# Interface changes in a minibinder for a Methanoregula MarR regulator

The target was a MarR-family transcriptional regulator from Methanoregula.

Target sequence: MTQDMRDRTADALLALIPLYYKNVIRHRPPIAGIQLAQVHTLGILTKAGSLTMSEIGSRLYISRPYMTRLADQMIADGLVERRPDPDDRRVIKLAITEKGKKYLRQSITWFKNDLKKNLSGLSDSDIGKLCTALEDTYRILSSLQAG

Starting binder: SALAEFFDILIEAADEKAREILEKGGEEDEVYLTQANAIYLASHAALILTDDPTKKEVREVYDYAIEQQLNPKKFDPEVYEKAKKLLKEIFKKL

A model of the two together, with the target as the first chain:
């Protein structure tokens, strides 16, 4: 009984990958006017507070020449700023600005609204069931140690 | 595989969105950024999932995708098609 449920759970998890991309986010190609590399950079800076360009590039797999160009554009656009490290003033880190936080929030909101459009074909009953199932799934899987 | 299907769906969605933008009178920059973002996502995943020498080839595509996000007016359709072909073969093997 328990082993059968483990098999069914594994099957469901594997099946959800293509199903989600096919039915839920198929109409979400990259958002027009948004550079995903910028959004990813802003996301990790929000979580970390500040990081050097080397640290950002390492986390996002971005090579130094392109990380420099990306950072320079983001600074010119006012999304991030240079800050000396308080523990070593010779170290320069990047930190998200208030404009960068607003840009990140707007990007996330735009994405959520797009997802809601893709779910509009579900009945109210099915949305309720899906919401409960997803909240339970998130809670249960969050109990696993982050890898 | 699930990853091969993920890649196909991602690229089909990006190309469909690009056509939609053009049909609505949108700008080519918006089309090219849409396609660049799709290659960025796929190549990022491939960088995580592959080892050298494949990883080196993927890195070149990833760097190109970042460049195209920064400078969409320099989009090259031939390079885009080559990137899709390379990534499709990689995702088939994963």
């Amino acid at each position: 009984m328990t082993q059968d449920m483990r098999d069914r759970t594994a099957d469901a998890l594997l099946a959800l990958i293509p199903l989600y991309y096919k039915n839920v986010i198929r109409h979400r190609p990259p958002i027009a006017g948004i550079q995903l590399a910028q959004v990813h950079t802003l996301g990790i800076l929000t979580k970390a507070g500040s990081l050097t360009m080397s640290e950002i590039g390492s986390r996002l797999y971005i090579s130094r020449p392109y990380m420099t160009r990306l950072a320079d554009q983001m600074i010119a656009d006012g999304l991030v700023e240079r800050r000396p490290d308080p523990d070593d003033r010779r170290v320069i880190k990047l930190a998200i600005t208030e404009k960068g936080k607003k840009y990140l929030r707007q990007s996330i909101t735009w994405f959520k609204n797009d997802l809601k459009k893709n779910l509009s074909g579900l009945s109210d009953s099915d949305i309720g069931k899906l919401c409960t199932a997803l909240e339970d799934t998130y809670r249960i899987l969050s109990s696993l140690q982050a890898g | 595989s699930a990853l091969a299907e993920f890649f196909d769906i991602l690229i089909e969605a990006a190309d469909e969105k690009a056509r939609e933008i053009l049909e609505k009178g949108g700008e080519e920059d918006e089309v090219y950024l849409t396609q660049a973002n799709a290659i960025y996502l796929a190549s990022h995943a491939a960088l995580i999932l592959t080892d050298d020498p494949t990883k080196k080839e993927v890195r070149e595509v990833y760097d190109y995708a970042i460049e195209q996000q920064l400078n969409p007016k320099k989009f090259d359709p031939e390079v885009y098609e080559k990137a899709k072909k390379l990534l499709k073969e990689i995702f088939k093997k994963l």

All structures and outcomes described here were predicted computationally, and none was measured.

## Binder positions 33 and 70

Round 1 tested E16R+L33Y+L70F. Binder E16 had no stable contact, L33 lay against target G33, I34 and Q35, and L70 met target R69, L70 and Q73. The predicted outcome was a large loss of affinity. R16 and Y33 made no lasting contact, while F70 kept its neighbours but lost a backbone hydrogen bond to target Q73. The rings may have fitted these sites poorly.

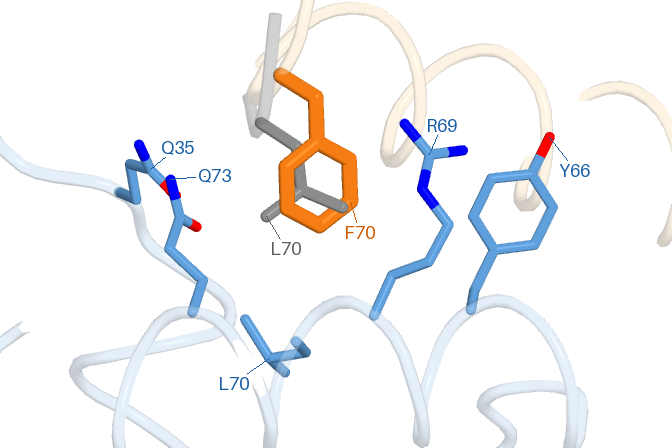
L70F near target R69, L70 and Q73, with the old side chain gray, the new one orange and target residues blue. Only one of the repeated predictions is pictured each time, with dashes for its possible hydrogen bonds; some don't hold up in repeat predictions, and the text doesn't count them.

Round 2 applied L33E+E67L+L70I to the starting design, revisiting two leucines and replacing E67, which touched target Y66 and formed a salt bridge with target R69. With these changes, the binder was expected to underperform the baseline. E33 traded its packing for a hydrogen bond to the target G33 backbone, L67 lost the salt bridge, and I70 left target Q73. Any of these losses could have contributed.

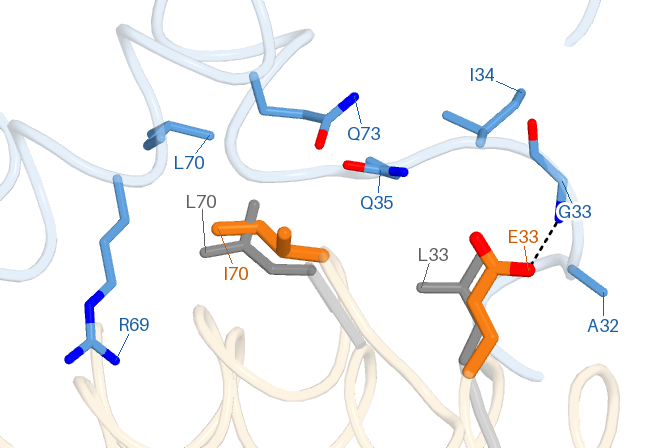
L70I and L33E with target G33, I34, Q35, R69, L70 and Q73.

## The three binder helices

Round 3 introduced A13Q+L41I+Y62K. Binder A13 grazed target P29, L41 touched target L36, and Y62 lay against target Y61 and I62 while hydrogen-bonding to the target L60 backbone. Binding was predicted to strengthen, and this design became the baseline. Q13 reached target R26 and R28, hydrogen-bonding to the R26 backbone. I41 kept its contact, and K62 kept only the hydrogen bond. Glutamine's reach and polar tip plausibly suited the target loop, although its effect was not isolated.

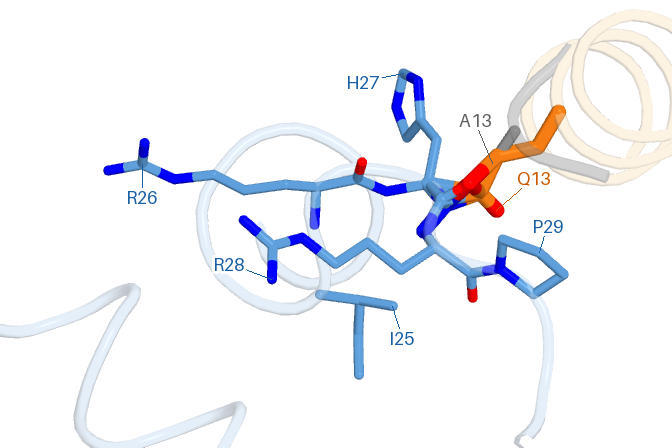
A13Q beside the target segment from I25 to P29.

Round 4 tested F6L+Q13Y+Y40F. Binder F6 rested on target I17 and Y21, Q13 held the loop, and Y40 met target L36, A37 and H40, hydrogen-bonding to the last. Modelled recognition of the target was much poorer. L6 left target Y21, Y13 shifted to target P29 and I31 without a hydrogen bond, and F40, lacking the hydroxyl, lost target H40. Removing two polar anchors was a likely cost.

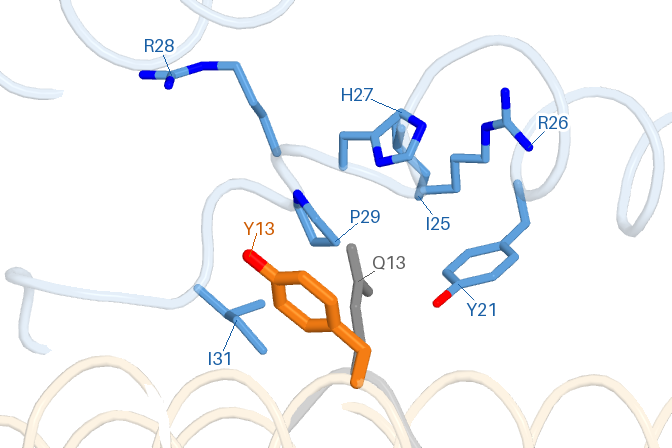
Q13Y with target R26, R28, P29 and I31.

Round 5 combined T34Y+N37W+H44N in helix 2. Binder T34 had no persistent partner, N37 hydrogen-bonded to the backbone of target I34 and L36, and H44 touched target H40, L60 and Y61. Predicted affinity fell sharply. The complex could not be modelled reliably, so the new contacts were unknown. Two large rings may have crowded the target backbone.

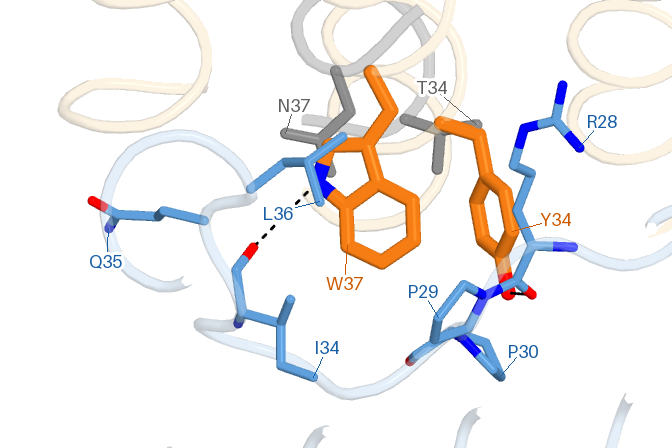
N37W and T34Y near target P29, P30, I34, Q35 and L36.

Round 6 tested H44Y+K62Y+L70E. Binder H44 lay against target H40, L60 and Y61, K62 bonded to the target L60 backbone, and L70 met target R69, L70 and Q73. This combination was expected to fall far behind the baseline. Y44 kept the same partners and Y62 regained its original packing, but E70 touched only target Q73. A charge beside the target's nonpolar L70 was a plausible liability.

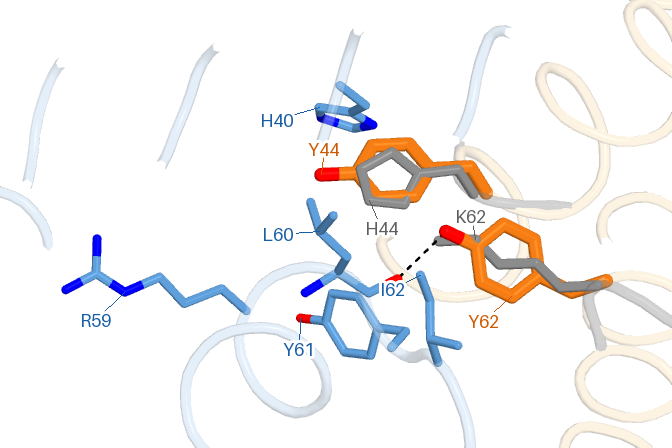
H44Y and K62Y with target H40, L60, Y61 and I62.

Round 7 introduced A2P+L47M+D63N. Binder A2 touched target L14 and P18, L47 touched target Y61, and D63 lay against target Y66 while hydrogen-bonding to the side chain and backbone of target S63. The model indicated tighter binding, and all three changes were carried forward. Each new residue kept the same partners, and binder R59 and K62 gained contact with target I62. These small differences did not clearly explain the gain.

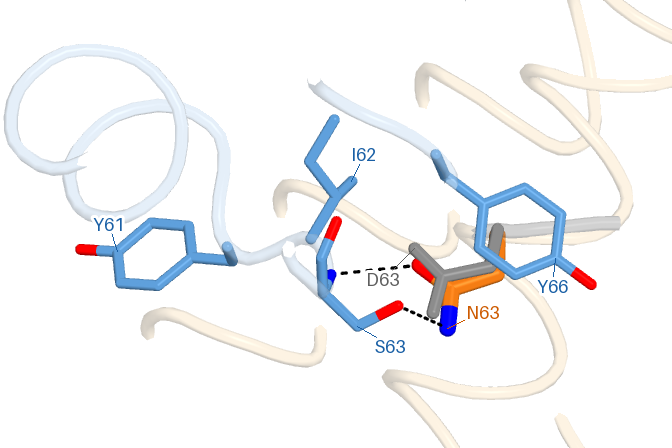
D63N beside target I62, S63 and Y66.

## Helix 1 and the surface around target Y21

Round 8 tested L3Y+L10F. Binder L3 only brushed target I17, and L10 rested on target Y21. Recognition was predicted to be poorer. Y3 remained peripheral and F10 still met target Y21, but binder I9 lost its contact with that tyrosine and Q13 lost a hydrogen bond to its backbone. The bulkier residue at position 10 may have displaced its neighbours.

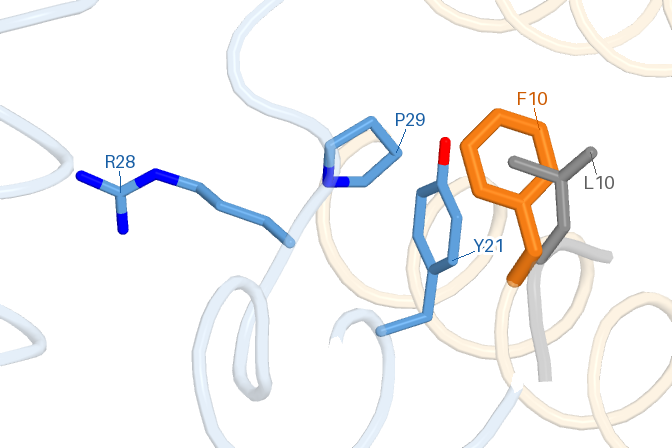
L10F with target Y21, R28 and P29.

Round 9 combined F6L+T34S+Q35L. Binder F6 covered target I17, P18 and Y21, whereas T34 and Q35 had no stable partners. The computed outcome was a loss of affinity. L6 gave up target P18, and S34 and L35 added no contacts. As in round 4, leucine seemed to cover this hydrophobic patch less fully than phenylalanine.

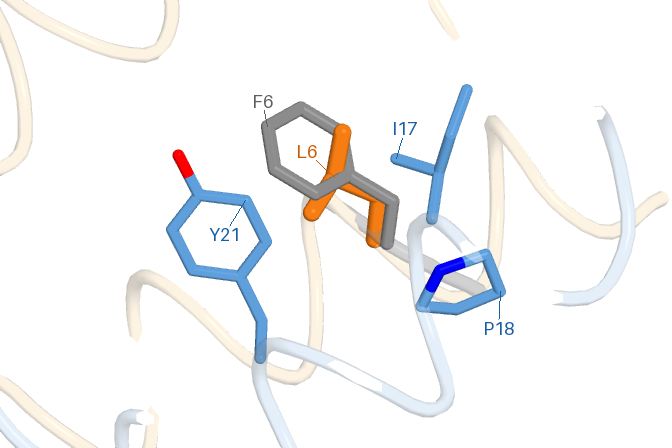
F6L against target I17, P18 and Y21.

Round 10 tested I9V+L10D+I66L. Binder I9 touched target P18, Y21 and K22, L10 touched target Y21, and I66 touched target A37 and I62. The variant was expected to bind less well than the baseline. V9 lost target P18, and D10 exchanged its packing for a hydrogen bond to target H27. L66 added target Y66 and L70, so lost nonpolar contact along helix 1 may have outweighed any benefit there.

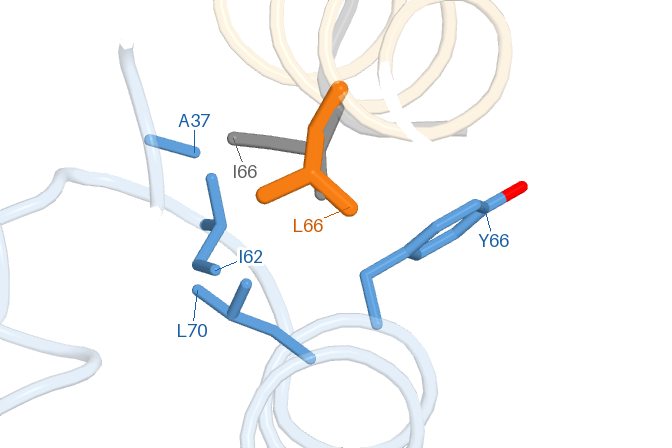
I66L among target A37, I62, Y66 and L70.

## The surfaces around target Q35 and L70

Round 11 applied L33F+E67Q. Binder L33 touched target Q35, and E67 lay against target Y66 while pairing with target R69. Binding was predicted to weaken. F33 added target I34, and Q67 hydrogen-bonded to target Y66 but lost the salt bridge. Binder Q13 also slipped off target R26. Together with round 2, this suggested that the negative charge at position 67 was useful.

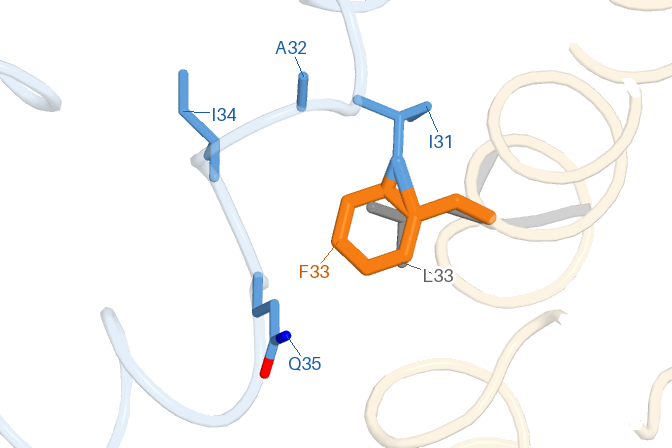
L33F with target I31, A32, I34 and Q35.

Round 12 tested L33Q+T34S+N37H. Binder L33 and N37 touched target Q35 and L36, respectively, and T34 had no lasting contact. Modelled recognition was poorer. Q33 only skimmed target P30 and I31, S34 remained unengaged, and H37 kept target L36. Losing leucine's packing was a possible cause.

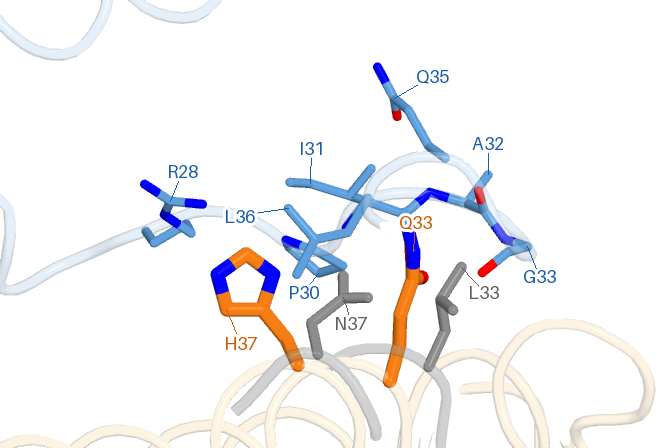
L33Q and N37H near target P30, I31, Q35 and L36.

Round 13 introduced I66V+L70V. Binder I66 met target A37 and I62, and L70 met target R69, L70 and Q73. The predicted outcome was a gain of affinity, and the pair entered the baseline. V66 added target L70, while V70 left target R69 but restored the backbone hydrogen bond to target Q73. Binder N63 also reached target I62. The shorter side chains may have let helix 3 sit closer, which would fit the earlier lack of benefit from larger residues.

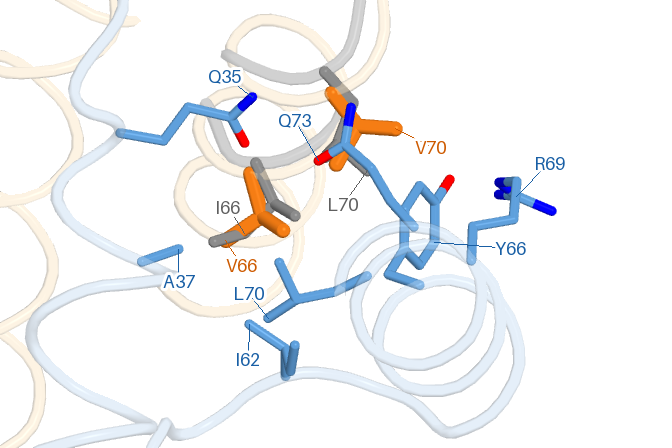
L70V and I66V with target A37, I62, R69, L70 and Q73.

## The target loops at H27 and S63

Round 14 tested L10V+K17Q. Binder L10 rested on target Y21, and K17 on target H27. The variant was expected to track the baseline closely and was not retained. V10 kept target Y21, Q17 merely grazed target R28, and binder Q13 lost its packing against target R26. A smaller aliphatic residue apparently sufficed at position 10.

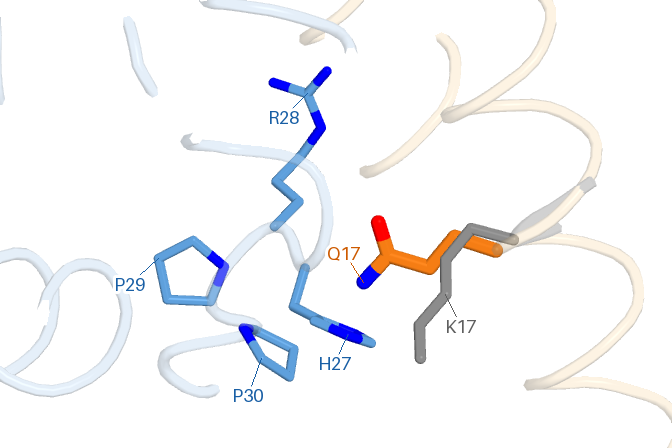
K17Q beside target H27, R28, P29 and P30.

Round 15 combined K17A+T34V+N63D. Binder K17 touched target H27, T34 touched target P30, and N63 hydrogen-bonded to target S63 while meeting target I62 and Y66. Predicted binding was essentially unchanged, and the baseline stood. A17 and V34 both met target P29, and D63 preserved the hydrogen bonds. This suggested that the amide at position 63 was not essential to the gain in round 7.

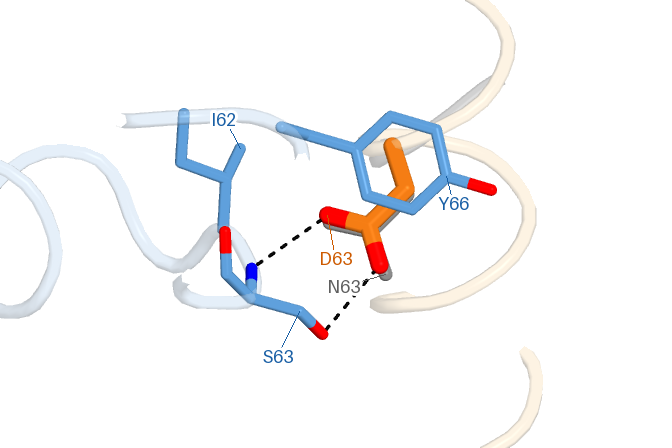
N63D with target I62, S63 and Y66.

## The complete interface

The best design came from round 13 and carried A2P+A13Q+L41I+L47M+Y62K+D63N+I66V+L70V. Its interface was modelled with confidence, and its predicted binding was far better than that of the starting design.

Final binder: SPLAEFFDILIEQADEKAREILEKGGEEDEVYLTQANAIYIASHAAMILTDDPTKKEVREVKNYAVEQQVNPKKFDPEVYEKAKKLLKEIFKKL

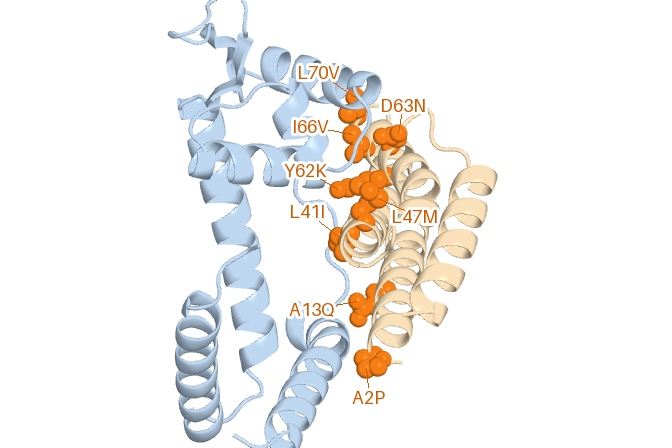
The final complex, with the target pale blue, the binder pale orange and side chains that differ from the start shown as orange spheres.

Because changes were always tested together, preferences at single positions remained inferences. On helix 1, the predictions favored F6, I9 and an aliphatic residue at position 10 over the target's I17–K22 surface, with Q13 hydrogen-bonding to the target backbone nearby. On helix 2, they favored L33 beside target Q35, the small polar N37 at the target L36 backbone, and the rings of Y40 and H44 at target H40, while M47 and I48 covered target Y61. On helix 3, they favored asparagine or aspartate at position 63 for target S63, acidic E67 for target R69, and compact valines at 66 and 70 against target L70. Binder Q69, never varied, hydrogen-bonded to the target L36 and A37 backbone.

The predictions disfavored designs with aromatic residues at binder positions 10, 13, 33, 37 or 70, acidic residues at 10, 33 or 70, or loss of the Y40 hydroxyl or the E67 charge. Binder position 17 appeared tolerant of substitution.